The target is a molybdenum cofactor synthesis domain-containing protein from Actinomycetospora.

Target sequence: MENEPLVGGAEELLGRALVVVVDDRVSRGESSDTIGPLVTELLGEAGLVVDGTIVVPGEAVAIRNALNTAVIGGVDLVVTVGGTGVSPRAVTADATAGVLDRPIPGIAEAIRASGLAAGAVDAGLSRGLVGVSGSTLVVNLASSRAAVRDGMATLTPLISHVIAELSGMEES

Starting minibinder sequence: PSINEQLYTIFVKAMEEVNLSPKNQKTFDEVKQIIKDAGDEDLTEEQQEKMMKFRASVKREQRQQ

A model of the two together, with the target as the first chain:
Amino acid sequence: MENEPLVGGAEELLGRALVVVVDDRVSRGESSDTIGPLVTELLGEAGLVVDGTIVVPGEAVAIRNALNTAVIGGVDLVVTVGGTGVSPRAVTADATAGVLDRPIPGIAEAIRASGLAAGAVDAGLSRGLVGVSGSTLVVNLASSRAAVRDGMATLTPLISHVIAELSGMEES
Amino acid sequence: PSINEQLYTIFVKAMEEVNLSPKNQKTFDEVKQIIKDAGDEDLTEEQQEKMMKFRASVKREQRQQ
């Protein structure tokens, strides 16, 4: 069988990604997911193939299951959207903390600072984390469109460096 | 669909585009069953380790093309 050259879509493939939308109303079918498609588009522009989007409620077990399965399933990047504020239902960072092997607080701080400066208030208030679980970069974003656009713009220049470093870790 | 059903669908579709060696294909079949059988339950540490080793093996083979 011939070697697979590139996985779908992107001509300069950096890796594969999964999007996790954390949203109670979308998970119950009471609203449509409008933010997942935006994240998917921006990841594609960054050179990643998005395997899909999953939607979970704002429950720590559901979020942890999605993250663990994505990590185990072999994606290079998981971007979560939502559940990063201060509300009692906003537990994405708490669930993510239990999944990360190596936090990268500098990236999370850069995302918050950039979002606040750009007027994305939910990005500035975000409790979101960034870090590595196994060989997967995990990124929590706030859920407004402004927060997503600014957070992805902040993240995009860094993605190739992180993924390249993680790929070296798997050779042993 | 449940979270595990969403993930199963995504995982299977993603691996259809990967050229797996016979060893990795066998392990992929086992990993598919692990996800399908989990339902709403967390995977055991042993199941997680098996899936993580599978992913590492697939990525290693892809880099060797």
């Amino acid at each position: 069988m011939e070697n697979e050259p590139l996985v779908g879509g992107a001509e300069e493939l950096l890796g594969r990604a999964l999007v996790v939308v954390v949203d109670d109303r979308v998970s119950r079918g009471e609203s449509s997911d409008t933010i997942g498609p935006l994240v998917t588009e921006l990841l594609g522009e960054a050179g990643l193939v998005v395997d899909g989007t999953i939607v979970v409620p704002g429950e720590a077990v559901a979020i942890r299951n999605a993250l663990n399965t994505a990590v185990i399933g072999g994606v290079d990047l998981v971007v979560t959207v939502g559940g990063t504020g201060v509300s009692p239902r906003a537990v994405t960072a708490d669930a993510t903390a239990g999944v990360l092997d190596r936090p990268i607080p500098g990236i999370a701080e850069a995302i918050r600072a950039s979002g606040l400066a750009a007027g994305a208030v939910d990005a500035g208030l975000s409790r979101g984390l960034v870090g590595v679980s196994g060989s997967t970069l995990v990124v929590n974003l706030a859920s407004s469109r402004a927060a997503v656009r600014d957070g992805m713009a902040t993240l995009t220049p860094l993605i190739s460096h992180v993924i390249a470093e993680l790929s070296g870790m798997e050779e042993s | 669909p449940s979270i595990n059903e969403q993930l199963y669908t995504i995982f299977v579709k993603a691996m259809e585009e990967v050229n797996l060696s016979p060893k990795n294909q066998k392990t992929f079949d086992e990993v598919k069953q692990i996800i399908k059988d989990a339902g709403d339950e967390d995977l055991t540490e042993e199941q997680q380790e098996k899936m993580m080793k599978f992913r590492a093996s697939v990525k290693r083979e892809q880099r060797q093309q």

Every structure and every effect on binding described here is a computed prediction, not a measurement.

## Round 1: Ala56Lys

Ala56, in the binder's third helix, makes no steady contact with the target. What is Ala56Lys likely to do to binding?

Likely nothing, so the starting design remains the template. Lysine finds no steady partner either, and the loss of a few contacts elsewhere along this helix appears to matter little.

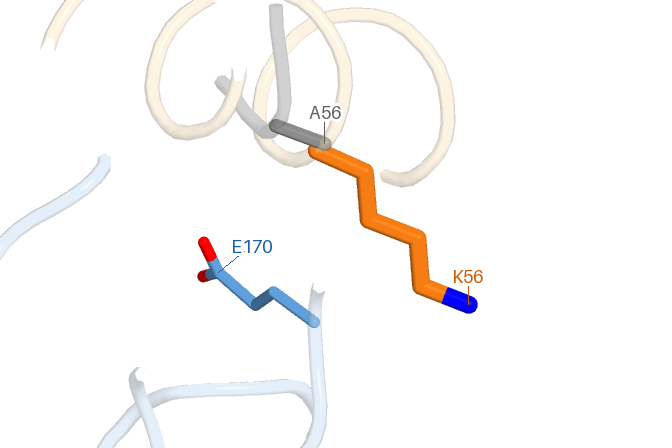
Ala56Lys near target Glu170, with the old side chain in gray, the new one in orange and target residues in blue. In every panel, a dashed line is a polar contact in that particular model; a bond that most other predictions lack is treated as absent in the text.

## Round 2: Arg63Val

Binder Arg63, late in the third helix, forms salt bridges with target Glu170 and Glu171 and hydrogen-bonds to the backbone of target Ser167. Is predicted binding tighter, looser or the same with Arg63Val?

About the same, and the template stands. Valine gives up all these contacts, which suggests they contribute little, perhaps because water competes well for exposed charges.

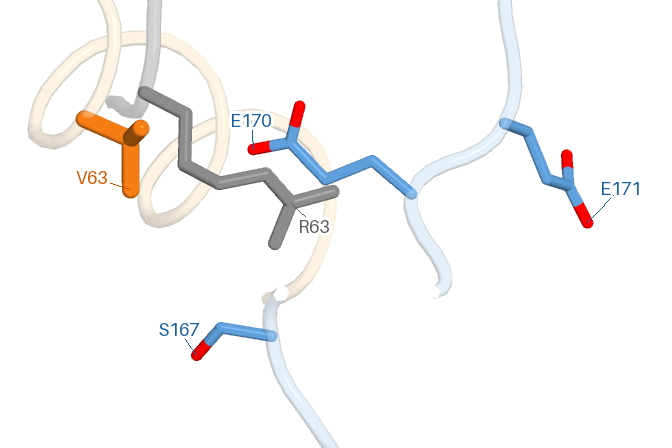
Arg63Val with target Ser167, Glu170 and Glu171.

## Round 3: Asp42Glu

Asp42, in a binder loop, only grazes target Asn65. Does Asp42Glu reduce the predicted affinity?

No, it leaves it about as it is, and the template is unchanged. Glutamate carries the same charge and, despite its extra length, makes the same faint contact.

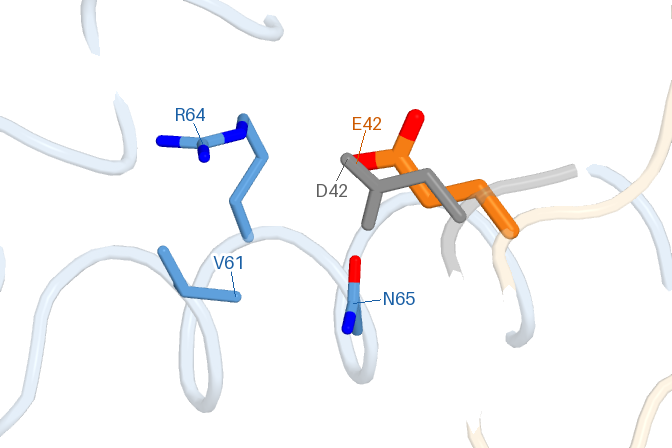
Asp42Glu with target Val61, Arg64 and Asn65.

## Round 4: Tyr8Phe

Tyr8, in the binder's first helix, has no steady partner on the target. Is the Tyr8Phe variant expected to weaken or strengthen the association?

It is predicted to strengthen it greatly, and becomes the template. The binder shifts and Phe8 packs on target Thr69. Binder Asn4 gains a hydrogen bond to that threonine, and binder Leu7 reaches target Leu18 and Ala66. Removing the hydroxyl, which is costly to bury without a partner, probably lets the ring settle against the target helix.

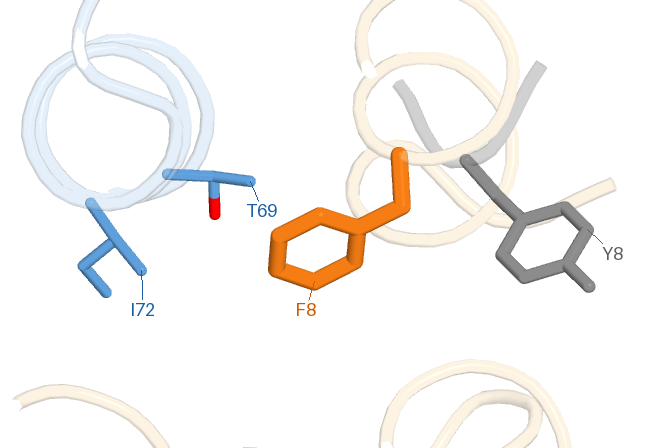
Tyr8Phe with target Thr69 and Ile72.

## Round 5: Ile3Val

Ile3, near the start of the binder's first helix, rests on target Val56, Ala62 and Ala66. Does Ile3Val weaken or strengthen modelled binding?

It weakens it, so the template keeps isoleucine. Valine still touches target Val56 and Ala66 but loses Ala62. One carbon shorter, it probably leaves this nonpolar patch underfilled.

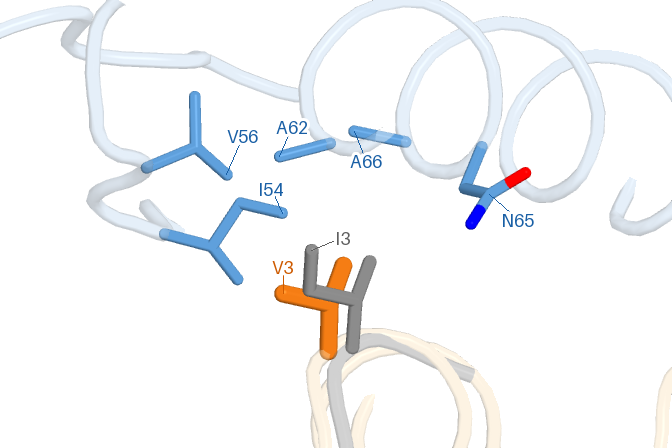
Ile3Val with target Ile54, Val56, Ala62, Asn65 and Ala66.

## Round 6: Asn4Met and Met52Arg

Asn4, in the binder's first helix, hydrogen-bonds to target Thr69, while Met52, in its third, packs on target Ile72. What are Asn4Met and Met52Arg together likely to do to binding?

Likely enhance it, and both enter the template. Met4 packs on target Thr69, while Arg52 only brushes target Ile72. Binder Phe11 gains contact with target Leu18 and Asp51, though binder Ile10 loses some packing. A more nonpolar contact with the threonine could help, but neither replacement can be credited alone.

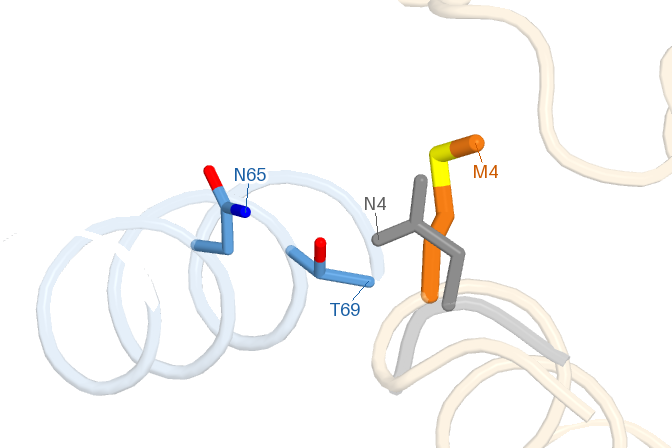
Asn4Met with target Asn65 and Thr69.

## Round 7: Leu7Val

Leu7, in the binder's first helix, lies against target Leu18, Ile54, Ala66 and Thr69. Does Leu7Val make predicted binding tighter, looser or the same?

Tighter, and Val7 joins the template. Valine retains only target Ile54 and Thr69, but binder Ile10 now packs on target Leu18, Gly52 and Ile54. The smaller side chain may allow its neighbour to sit closer to the target's strands.

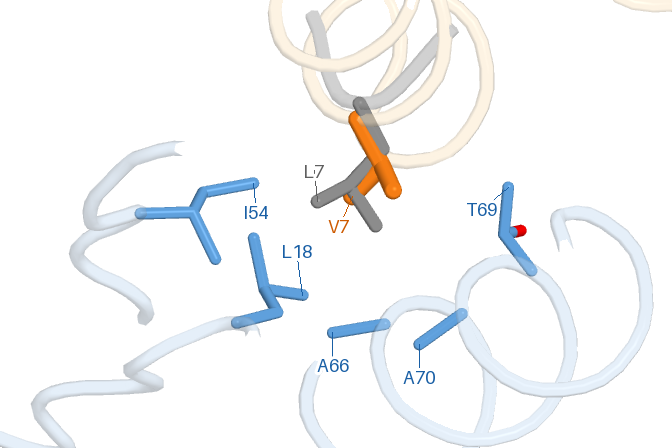
Leu7Val with target Leu18, Ile54, Ala66, Thr69 and Ala70.

## Round 8: Ala14Glu and Arg55Gln

Ala14, in the binder's first helix, touches target Asp51. Arg55, in its third, forms a salt bridge with that aspartate, hydrogen-bonds to the backbone of target Gly73 and lies near target Arg16. Do Ala14Glu and Arg55Gln reduce the expected affinity?

Yes, the predicted drop is large, and neither is kept. The binder shifts, and Gln55 hydrogen-bonds to target Val71, Ser135 and Thr136 instead. Target Asp51 loses its positive partner and acquires a negative neighbour in binder Glu14. Either change could be costly, and this round cannot separate them.

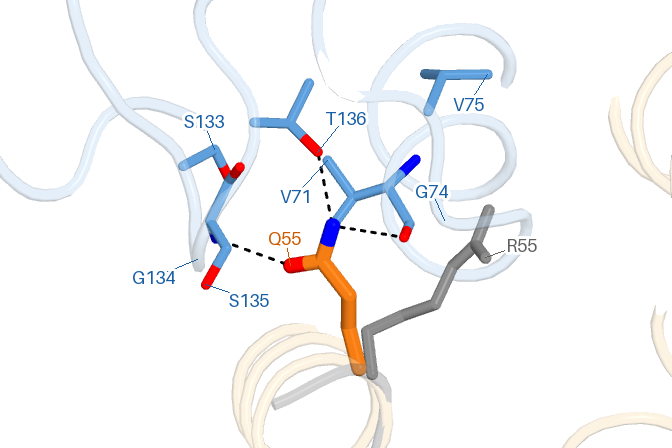
Arg55Gln, with the old binder laid onto the new pose, beside target Val71, Gly74, Val75, Ser133, Gly134, Ser135 and Thr136.

## Round 9: Gln62His

Gln62, in the binder's third helix, lightly brushes target Leu13 and Arg16. Is the Gln62His variant predicted to associate more weakly or more strongly?

Neither, so the template holds. Histidine packs on target Leu13 and hydrogen-bonds to its backbone, while binder Lys59 loses a hydrogen bond to target Ser167. These changes may cancel, or simply count for little at this edge.

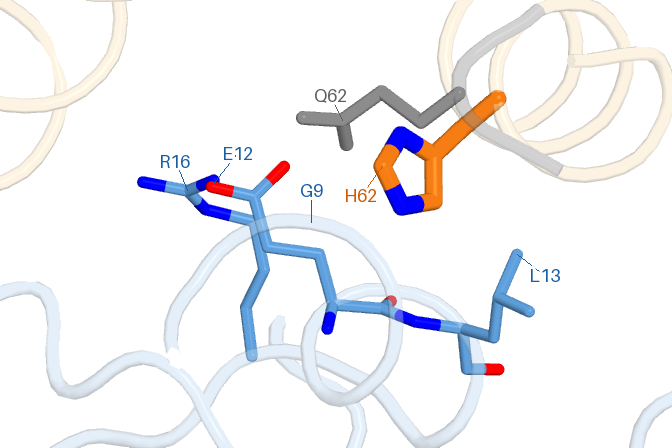
Gln62His with target Gly9, Glu12, Leu13 and Arg16.

## Round 10: Phe11Arg

Phe11, in the binder's first helix, nestles among target Leu18, Asp51, Ala70, Gly73 and Val75. Does Phe11Arg weaken or strengthen computed binding?

It weakens it sharply, and Phe11 stays. The binder shifts, and arginine forms a salt bridge with target Asp51 and a backbone hydrogen bond to target Gly73. However, it loses target Leu18 and Ala70 and approaches the like-charged target Arg16. The polar gains apparently cannot make up for a ring in this largely nonpolar site.

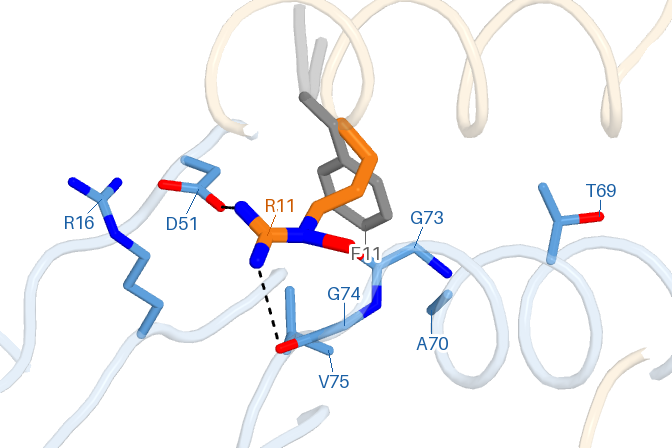
Phe11Arg with target Arg16, Asp51, Thr69, Ala70, Gly73, Gly74 and Val75.

## Round 11: Ile10Lys

Ile10, in the binder's first helix, covers target Leu18, Asp51, Gly52 and Ile54. What is Ile10Lys likely to do to binding?

Likely diminish it, so the template is unchanged. Lysine touches the same residues but forms no salt bridge with the aspartate, and binder Phe11 slips off target Leu18 and Asp51. A flexible, charged chain probably suits this patch less well than a branched hydrocarbon.

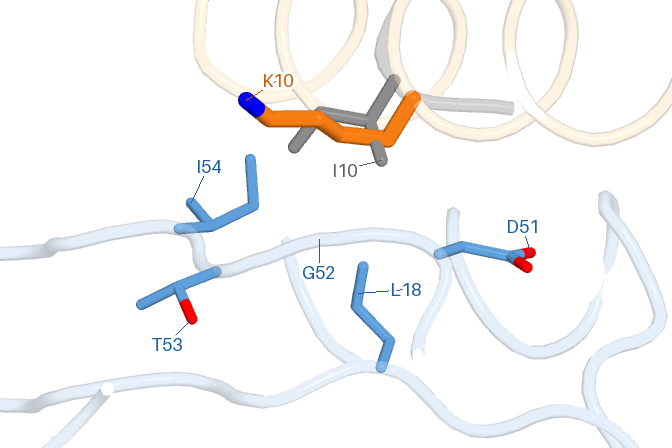
Ile10Lys with target Leu18, Asp51, Gly52, Thr53 and Ile54.

## Round 12: Val18Phe

Val18, in the loop after the binder's first helix, makes only glancing contact with target Arg16. Is modelled binding tighter, looser or the same with Val18Phe?

Looser, and valine stays. The new ring packs on target Arg16, but binder Phe11 loses target Leu18, Asp51 and Ala70. Extra bulk at the rim may pry a more important side chain from its seat.

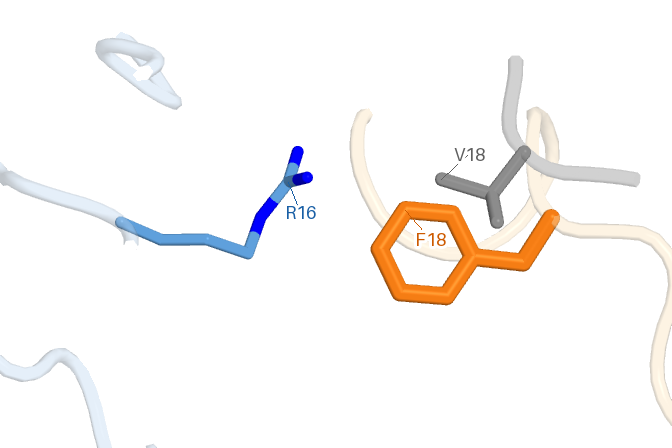
Val18Phe with target Arg16.

## Round 13: Val7Ile and Ala14Arg

In the binder's first helix, Val7 packs on target Ile54 and Thr69, and Ala14 on target Asp51. Do Val7Ile and Ala14Arg reduce the predicted affinity?

Yes, substantially, and both are dropped. Ile7 adds target Leu18 and Ala66, while binder Ile10 loses that leucine, recalling the arrangement with Leu7. Arg14 forms a salt bridge with target Asp51 but comes close to target Arg16. Crowding, charge repulsion or both could be responsible.

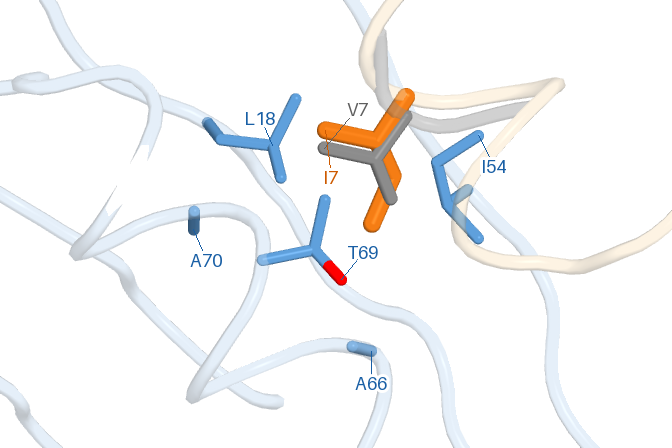
Val7Ile with target Leu18, Ile54, Ala66, Thr69 and Ala70.

## Round 14: Gln48Arg

Gln48, in the binder's third helix, leans on target Ile72. Is the Gln48Arg variant expected to weaken or strengthen the association?

It is predicted to weaken it greatly, so Gln48 remains. Arginine still packs on target Ile72, and little changes elsewhere. A charge beside this nonpolar residue may be unwelcome, but the contacts do not explain so large an effect.

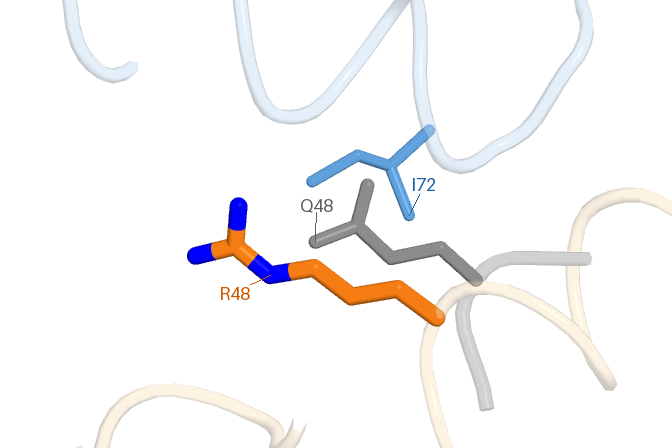
Gln48Arg with target Ile72.

## Round 15: Met4Phe

Binder Met4 packs on target Thr69. Does Met4Phe weaken or strengthen predicted binding?

It weakens it, and the template keeps methionine. Phenylalanine hardly reaches the threonine. A rigid ring probably cannot adapt to this surface as methionine's flexible chain does.

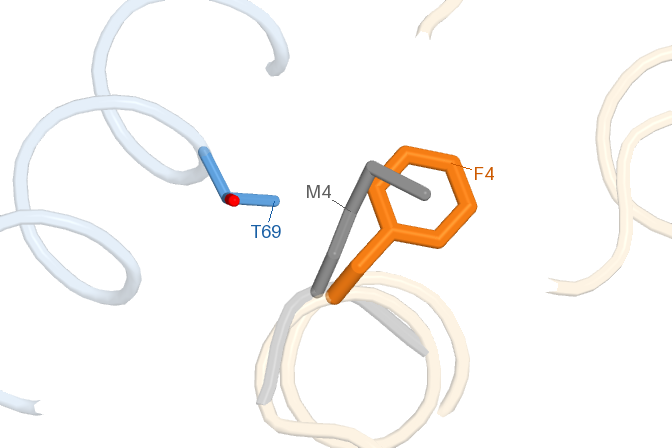
Met4Phe with target Thr69.

## Round 16: Arg52Asn

Binder Arg52 just skims target Ile72. What is Arg52Asn likely to do to binding?

Likely diminish it, so Arg52 stays. Asparagine makes the same faint contact, leaving the interface with no explanation to offer. It is a poorer helix former than arginine or methionine, and might unsettle the binder's third helix.

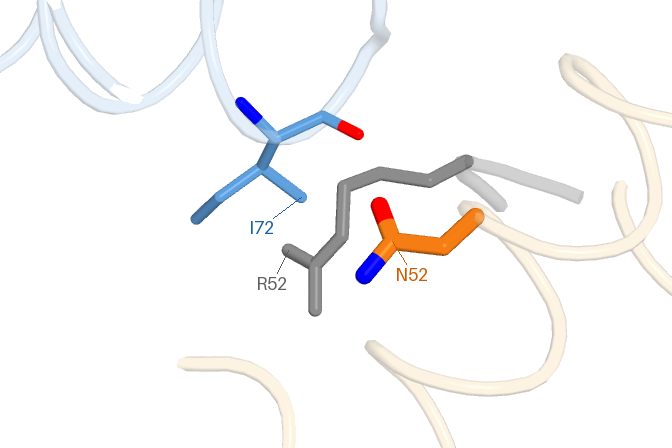
Arg52Asn with target Ile72.

## Round 17: Leu43Pro

Leu43, in the loop before the binder's third helix, scarcely meets target Ile72. Does Leu43Pro make computed binding tighter, looser or the same?

Tighter, and this becomes the template. Pro43 and its binder neighbour Asp42 both pack on target Ile72. Binder Val7 also reaches target Leu18, and binder Arg55 reaches target Val75. Proline restricts the backbone and may hold the loop in a shape that fits around the isoleucine.

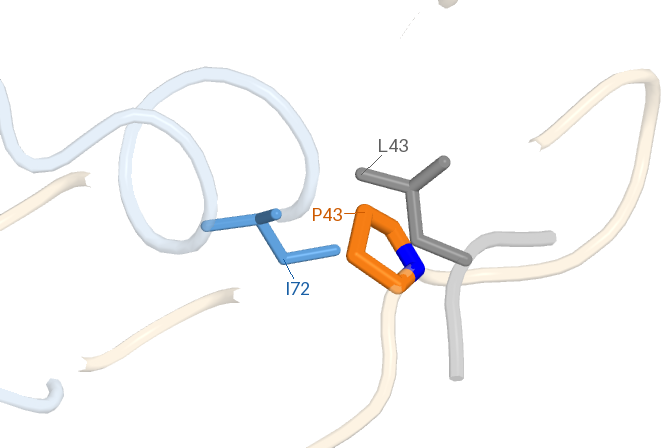
Leu43Pro with target Ile72.

## Round 18: Phe8Tyr

Binder Phe8 now packs on target Thr69 and Ile72. Does Phe8Tyr reduce the expected affinity?

Yes, the predicted loss is large, and Phe8 is retained. Tyrosine only grazes target Thr69 and loses Ile72, which binder Asp42 also leaves. This mirrors round 4 and supports the inference that the site does not accommodate the hydroxyl.

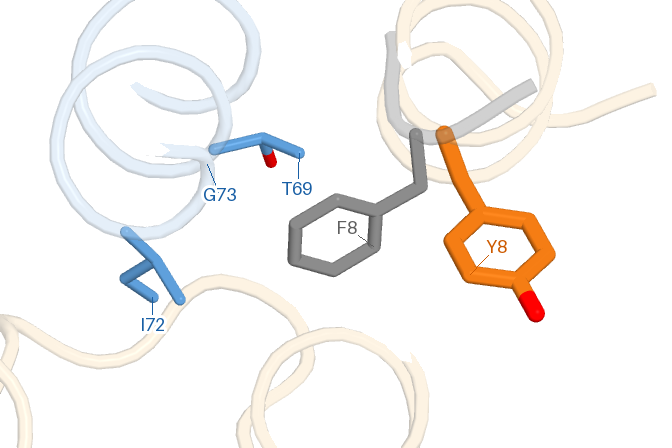
Phe8Tyr with target Thr69, Ile72 and Gly73.

## What the target wants from a binder

The best design overall is the template from round 17, carrying Asn4Met, Leu7Val, Tyr8Phe, Leu43Pro and Met52Arg. It is predicted to bind far better than the starting design, with a confidently modelled interface.

Final sequence: PSIMEQVFTIFVKAMEEVNLSPKNQKTFDEVKQIIKDAGDEDPTEEQQEKMRKFRASVKREQRQQ

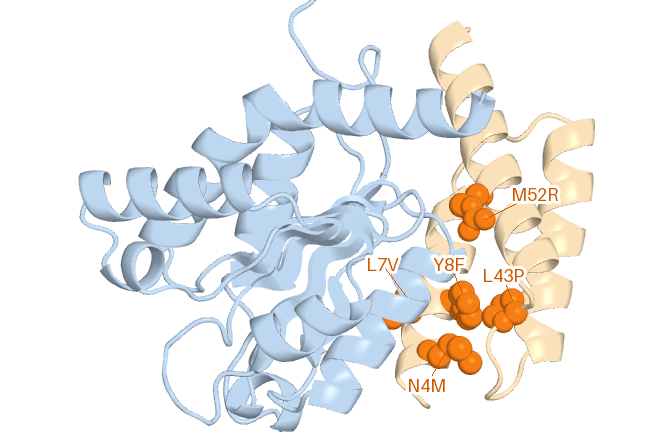
The final complex, with the target in pale blue, the binder in pale orange and side chains that differ from the start as orange spheres.

The predictions favor a nonpolar face on the binder's first helix, laid across target Leu18, Ile54 and the helix spanning Ala62 to Ile72. Binder positions 8 and 11 do best with phenylalanine, and positions 3 and 10 with isoleucine. Size matters, with compact valine preferred to leucine at 7 and flexible methionine to phenylalanine at 4.

Around target Ile72, the predictions favor binder Pro43 and neutral Gln48, with arginine over asparagine at 52. Near target Asp51, they support keeping binder Ala14 and Arg55, although neither was changed alone. The replacements tried at binder positions 42, 56, 62 and 63 make little predicted difference.

The changes to avoid in the binder are a hydroxyl on the ring at 8, positive charge at 10, 11 or 48, a shorter side chain at 3 and a bulky ring at 18. In these models, a new salt bridge or rim contact does not compensate for disturbing the central nonpolar packing.